User: The target is bacterial [ribosomal protein bS18]-alanine N-acetyltransferase.

Target sequence: MNIRASEETDLARILQIENSVFQNSAWTRAMISDELTLNVDRKTWVIDSNKELVGYCMLRYGPNEVHLVNMAVDPSLQKMGIGKKLLIHFLDNIPKYSSAYLEVKRGNFPAIKLYLNAGFKDISIREGYYPDGEDAIVMCLNK

Starting antibody Fv, numbered sequentially along each chain: VH: EVQLQQSGAELVRPGALVKLSCKASGFTITDFRIHWVKQRPEQGLELIGWINARSGKIIYDPKFQDKASITADTSSNTAYLQLSSLTSEDTAVYYCARATLLGLRYWGQGTTLTVSS VL: DIKMTQSPSSMSASLGESVTITCKASRDIYGFLSWYQQKPWKSPKTLIYYEDILQDGVPSRFSGSGSGQDYSLTISSLESDDTATYYCLQAFDKLWTFGSGTKLELK

Predicted starting complex, target first:
Amino acid sequence: MNIRASEETDLARILQIENSVFQNSAWTRAMISDELTLNVDRKTWVIDSNKELVGYCMLRYGPNEVHLVNMAVDPSLQKMGIGKKLLIHFLDNIPKYSSAYLEVKRGNFPAIKLYLNAGFKDISIREGYYPDGEDAIVMCLNK
Amino acid sequence: EVQLQQSGAELVRPGALVKLSCKASGFTITDFRIHWVKQRPEQGLELIGWINARSGKIIYDPKFQDKASITADTSSNTAYLQLSSLTSEDTAVYYCARATLLGLRYWGQGTTLTVSS
Amino acid sequence: DIKMTQSPSSMSASLGESVTITCKASRDIYGFLSWYQQKPWKSPKTLIYYEDILQDGVPSRFSGSGSGQDYSLTISSLESDDTATYYCLQAFDKLWTFGSGTKLELK
């Protein structure tokens, strides 16, 4: 498996995974395309298996902080540690003394466990944050 | 450093009203729920209720619905528990605790309330 | 209302031994289970949250496990300072409930 920076040609495959994983909560094609556009304030890491993109994480940067705004793994390849590999890579590639932030659905039990095991701490609650009325857990990791 | 500093011990007469405070430092009270927990002498922990100071949402255990009033003052970063119509059954230690959706994480030192005739 | 059944209510153990305390929820709580230690005349101290995540400053000889309705706290290499009452808490529904507590005494 190989982790690399995204390319704009990855859009179709990322959309396929995005829609498969998030369904009604999936980002639109326009939102994903915007995240893949080269810009100093954002980065998308992708992971390839057998020359096929199988997962991604999308980051937004600010002064001394990074926000993990989207992450998904091909459902057919889940439980193979791909999410953990992406997360470790992301954390290894942010500046020293930066804080990493994310929001996760309260009902996304596997993701909550993944982030806690990586050293993220729950720091805030956003009640009714998601369109379906579900609460978000805000998590932070300090490098 | 996360800290919850509770008000001092209270000695009150039956029928009185008391207001206990829980001042937060090291975090903003609107970012977490504040829970209130009662413990009678040599007894277990009972949840009274909680407040989300950001939304203003408050939840009480039904046993405390007519006994307790939970409020918060975001400008002073302080949560309050008011207890009314006090009886000897209200003699207890009262704790505040900071919570997320994952559980109670940090506890105040407790306030001892004694209701004595 | 989710009912928590904690057992045993009390136990004795020797220094250096390992003990296990259990909590059973009346429904699946998906790992939303915390453990607390309370020494006499002290406030509770958070040991573990979300099934098995250690609170900062808690030694690794405390461990949590479980899934679904059944959860356990294991304390290995018991020290005299571990004499305390231990409580579980479910944090799954809107109104959280504590277990009844387990008093642990070292011989």

Reply: Every structure and binding effect described here is a computational prediction, not a measurement.

User: What happens in the first round, with VH D31N + VL Y30H?

Reply: The pair gives a better predicted binder and becomes the working design. In CDR-H1, VH N31 keeps the aspartate's backbone hydrogen bonds with the target's strand residues S124 and I125, and adds packing against S124. In CDR-L1, VL H30 rests on the target's F109 as the tyrosine did, and VL F92 now reaches F109 too. The closer fit may help, but neither swap can be credited separately.

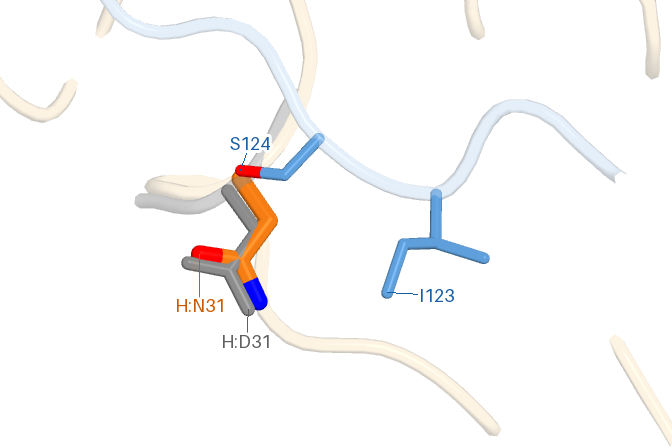
VH D31N near the target's I123 and S124, with the old side chain gray, the new one orange and target residues blue. These views use one predicted model apiece and draw its polar contacts as dashes; the text follows the consensus of the predictions, so the two can differ.

User: What about VL F32W, in CDR-L1?

Reply: It underperforms in silico and is dropped. The phenylalanine lies against the target's R106 and F109, whereas the tryptophan version has no reliable pose. The larger ring may not fit there.

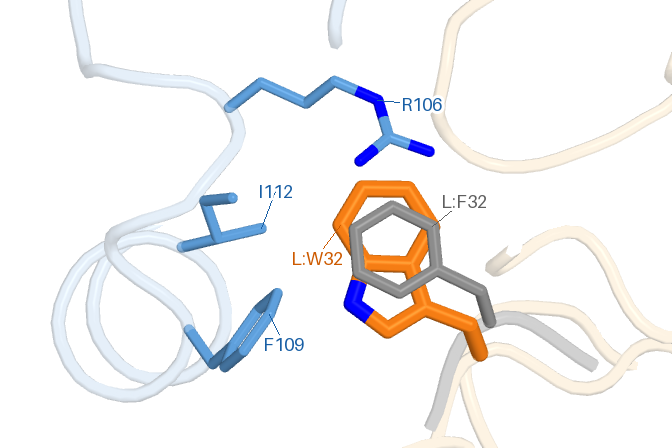
VL F32W beside the target's R106, F109 and I112.

User: And VH N31R + VL Y50L?

Reply: This is a poorer predicted binder, so the working design stands. VH R31 keeps the backbone bond to the target's I125 but loses S124. In CDR-L2, VL Y50 packs along the target's helix at I112, K113 and L116 and hydrogen-bonds with F109 and K113. Leucine retains only the packing on I112 and K113. A weaker hold on the helix could explain the drop, though either swap may contribute.

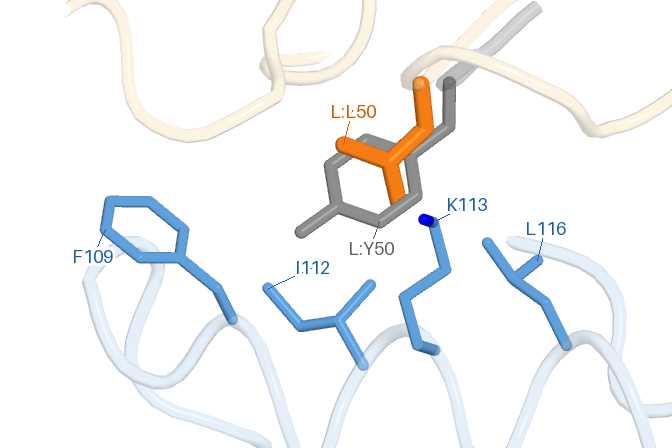
VL Y50L with the target's F109, I112, K113 and L116.

User: How does VH L102M + VL Y49F fare?

Reply: It underperforms badly in silico and is discarded. In the working design, VH L102 of CDR-H3 nestles between helix and strands, against the target's I112, L116, D122 and I137. The framework residue VL Y49 only grazes L116, K121 and D122. The variant cannot be placed with confidence, but the more extensive contacts of VH L102 make its replacement the likelier cause.

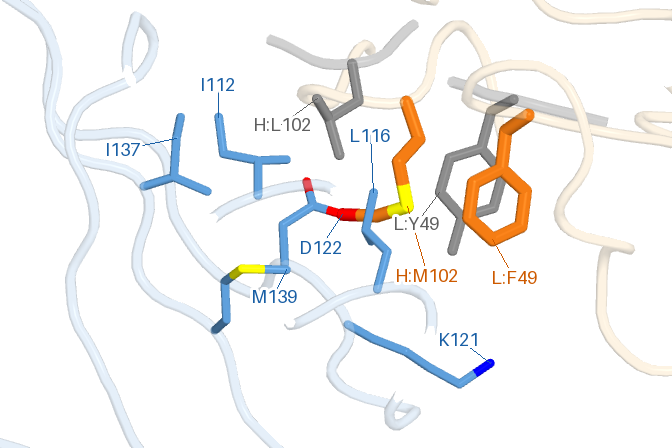
VH L102M + VL Y49F among the target's I112, L116, K121, D122 and I137.

User: Next is VH F32Y + VL Y50W.

Reply: The result is a far poorer predicted binder and is not kept. VH F32, in CDR-H1, normally packs on the target's I123, while VL Y50 lines the helix. No dependable pose emerges. An added hydroxyl beside a nonpolar residue could be the trouble, as could a bulkier ring that lacks tyrosine's hydroxyl.

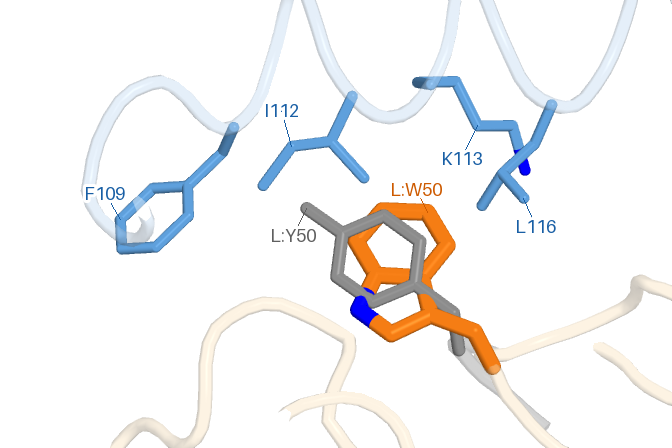
VL Y50W next to the target's F109, I112, K113 and L116.

User: What does VH N31L do alone?

Reply: Predicted binding is about the same, and asparagine stays. Leucine merely brushes the target's I123, S124 and I125, without the earlier hydrogen bonds. The contacts don't explain why that costs so little. The position seems tolerant, which hints that VL Y50L mattered more in the third round.

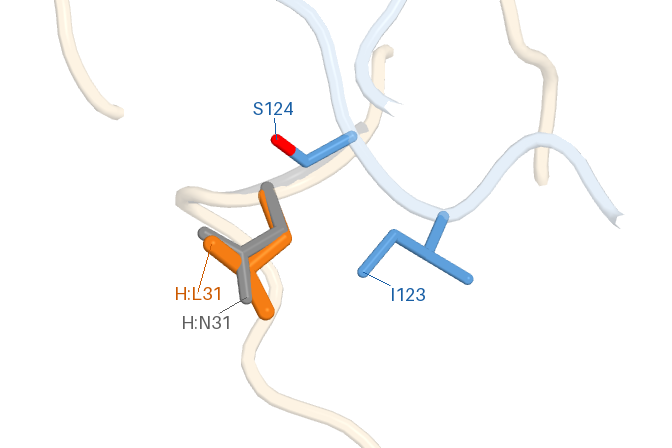
VH N31L by the target's I123 and S124.

User: And VL Y49F alone?

Reply: It performs about equally in silico, so tyrosine remains. Phenylalanine packs on the target's L116, which the tyrosine only skims, and the hydroxyl appears dispensable. That points further to VH L102M as the source of the fourth round's loss.

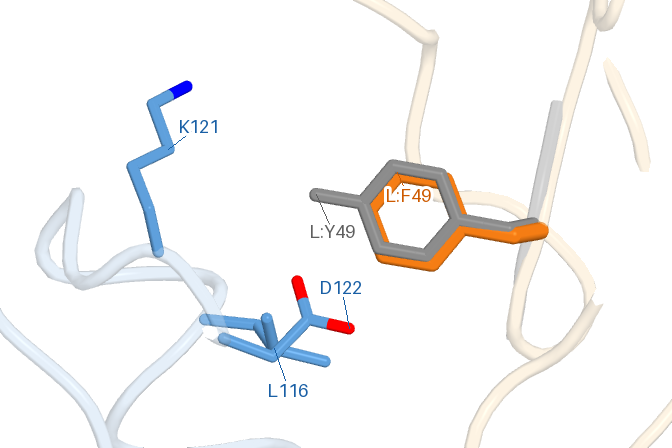
VL Y49F with the target's L116, K121 and D122.

User: What comes of VL F32D + Y50W + I53V?

Reply: It is a much poorer predicted binder and is set aside. The original residues cover the target's R106 and the helix from F109 to L116, with VL I53 of CDR-L2 resting on L116. The variant's pose is too uncertain to read. Aspartate might pair with R106, but it cannot replace an aromatic face against F109, and valine has less reach than isoleucine. VL Y50W has now featured in two large losses, though never alone.

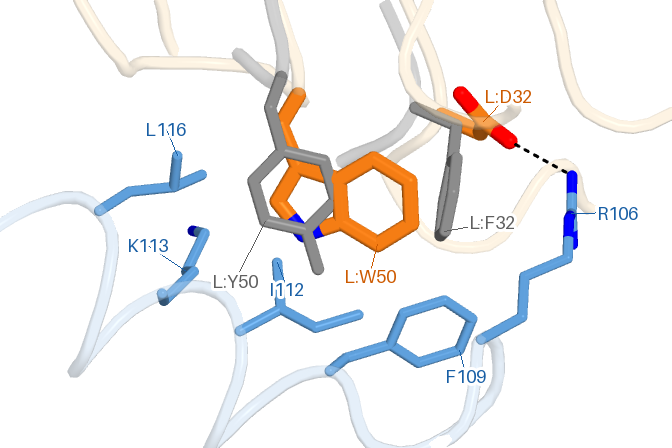
VL Y50W + F32D alongside the target's R106, F109, I112, K113 and L116.

User: How about VH T100Y + L102Y, both in CDR-H3?

Reply: This heavily underperforms the working design in silico and goes no further. VH T100 packs against the target's D122 and hydrogen-bonds to it, right beside VH L102. With two tyrosines the complex has no trustworthy arrangement, plausibly because the rings crowd a snug site.

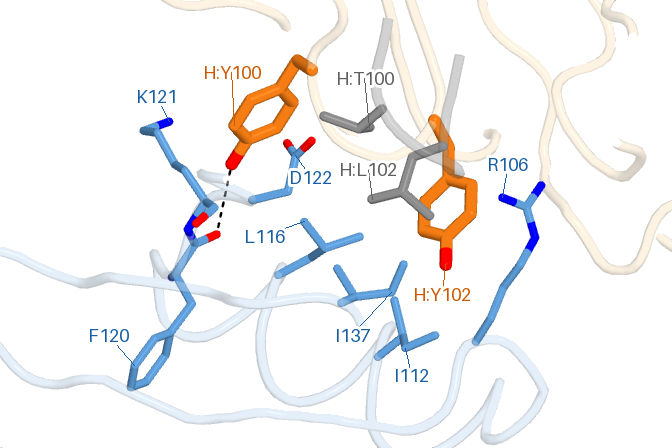
VH L102Y + T100Y amid the target's I112, L116, D122 and I137.

User: And VH L101G + L102Y?

Reply: Again the predicted binder is far poorer, and both leucines stay. VH L101 packs on the target's R106, I125 and I137. Glycine removes that side chain and probably loosens the loop, and no convincing pose results. Every variant replacing VH L102 has fared much worse, although each carries a second swap.

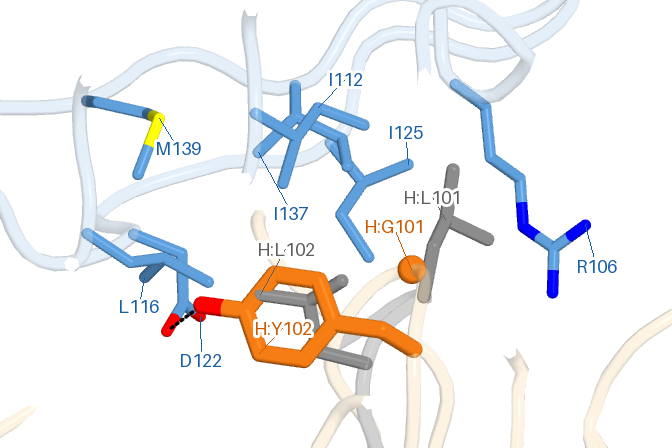
VH L102Y + L101G with the target's R106, I112, L116, I125 and I137.

User: What does VH R33Y do in CDR-H1?

Reply: It outperforms the working design in silico and takes its place. Arginine packs on the target's I125 and forms salt bridges with E127 and D135. Tyrosine gives up those bridges but keeps the packing and hydrogen-bonds to E127. VH N31 also gains a hydrogen bond to S124, and VH T100 reaches I125, while VH N52 stops packing on E127. A ring with a polar tip may suit this partly nonpolar spot better than a charge that is costly to strip of water.

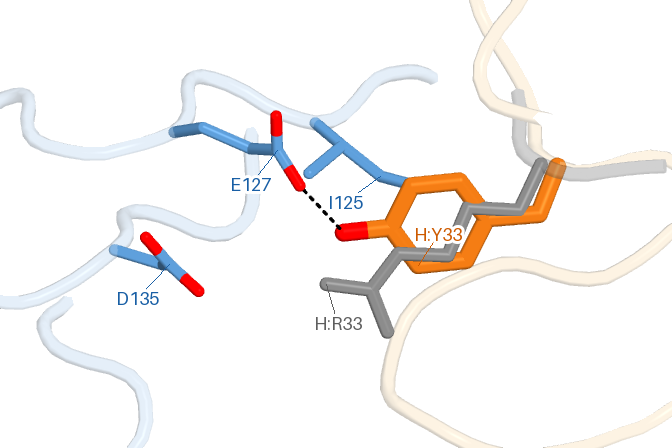
VH R33Y near the target's I125, E127 and D135.

User: Next comes VH A53P + K57R with VL K94Y.

Reply: Predicted binding is essentially unchanged, so none is adopted. In CDR-H2, VH position 53 makes no lasting contact either way, and VH R57 keeps the lysine's salt bridge to the target's E127. In CDR-L3, VL Y94 hydrogen-bonds to the target's D135, where lysine had no steady partner. VH N52 and S55 also gain contacts with E127, yet these additions bring no clear net benefit.

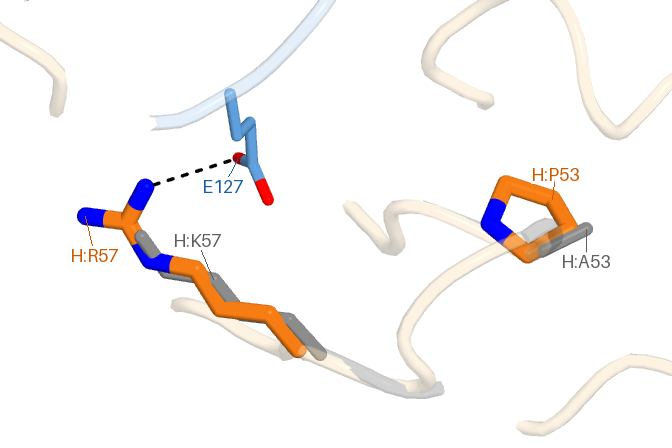
VH K57R + A53P with the target's E127.

User: What if it is VH K57R with VL K94Y + W96P?

Reply: That is a better predicted binder, and all three swaps enter the working design. VH R57 again pairs with the target's E127, and VH S55 hydrogen-bonds to it. VL Y94 bonds to D135 and this time also packs on the target's R106. VL position 96 has no steady target contact before or after. Proline there might reshape CDR-L3 and seat the tyrosine better, but VH A53P is also absent, so the cause is uncertain.

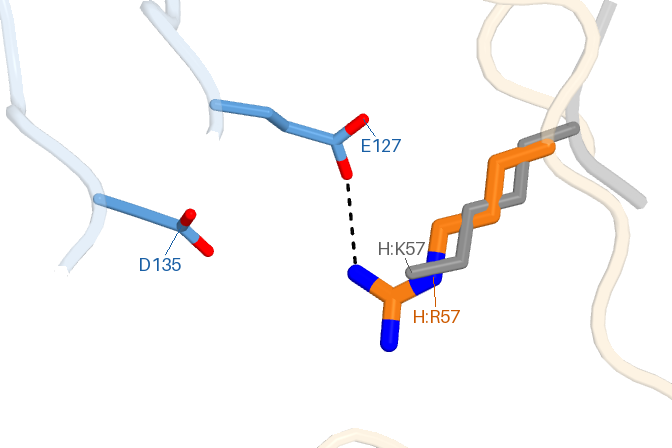
VH K57R beside the target's E127 and D135.

User: And VL F92W, also in CDR-L3?

Reply: In silico it outperforms the working design and is carried forward. Tryptophan preserves the backbone hydrogen bond to the target's R106 and the packing on F109, and adds packing on R106. VH Y33 also settles against E127. The broader ring probably helps by spanning both R106 and F109, with room that VL position 32 seems to lack.

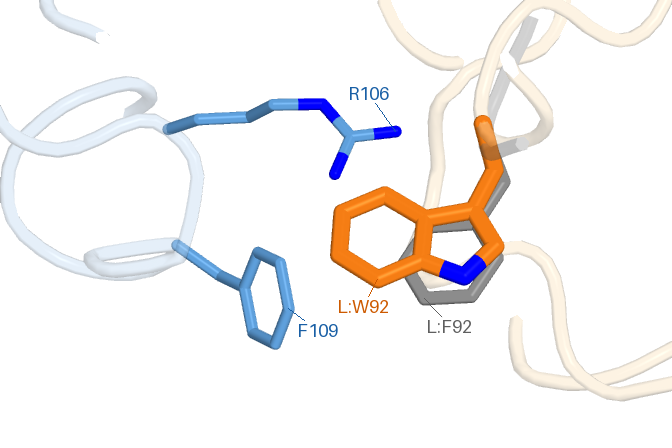
VL F92W against the target's R106 and F109.

User: What about its neighbor, VL D93S?

Reply: It is neither a better nor a poorer predicted binder, and aspartate is retained. Both side chains make only glancing contact with the target's R106, so the charge seems to matter little. VH Y33 loses its packing on E127 without evident cost.

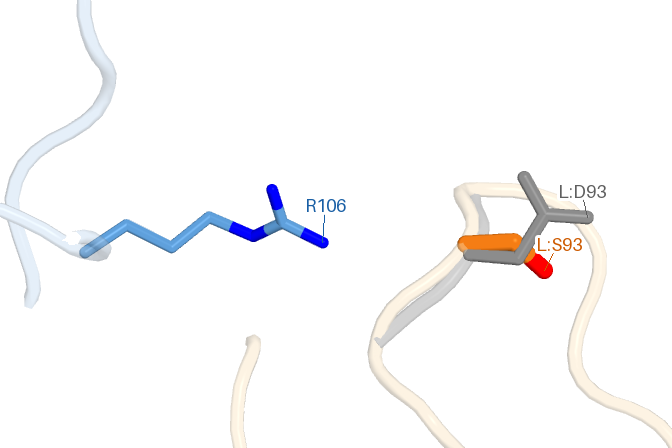
VL D93S next to the target's R106.

User: Which design is best overall, and what does this target want?

Reply: The best carries VH D31N + R33Y + K57R and VL Y30H + F92W + K94Y + W96P. It is a far better predicted binder than the start, with a confidently modelled interface.

Final sequence: VH: EVQLQQSGAELVRPGALVKLSCKASGFTITNFYIHWVKQRPEQGLELIGWINARSGRIIYDPKFQDKASITADTSSNTAYLQLSSLTSEDTAVYYCARATLLGLRYWGQGTTLTVSS VL: DIKMTQSPSSMSASLGESVTITCKASRDIHGFLSWYQQKPWKSPKTLIYYEDILQDGVPSRFSGSGSGQDYSLTISSLESDDTATYYCLQAWDYLPTFGSGTKLELK

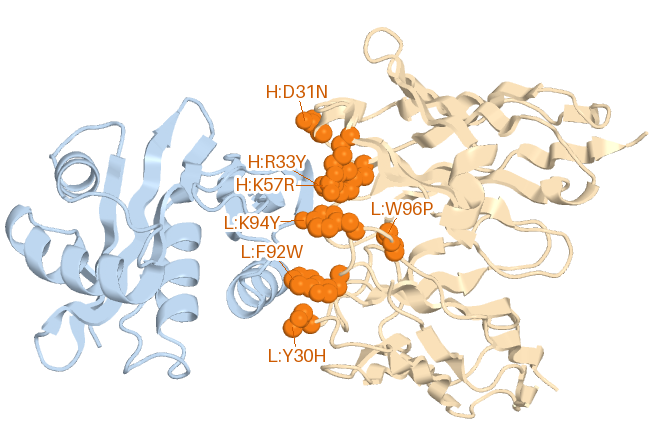
The whole final complex, with the target pale blue, the binder pale orange and side chains that differ from the start as orange spheres.

The predictions favor a compact CDR-H3 core, with leucines at VH 101 and 102 on the target's nonpolar patch around L116, I125 and I137, and VH T100 and R105 engaging D122. Along the target's helix they favor keeping VL Y50, with VL E51 and D52 paired to K113. The target's R106 and F109 suit aromatic rings: phenylalanine at VL 32, tryptophan at VL 92 and tyrosine at VL 94, which also hydrogen-bonds to D135. By I125 and E127, tyrosine is preferred to arginine at VH 33, while VH N52, S55 and R57 supply further polar partners for E127.

VH 31, VL 49 and VL 93 each tolerate a swap with little predicted effect. The changes to avoid are tryptophan at VL 32 and, on the evidence of combined swaps only, replacing VL Y50 or the CDR-H3 leucines. The predicted gains come from refining the rim while leaving that core intact.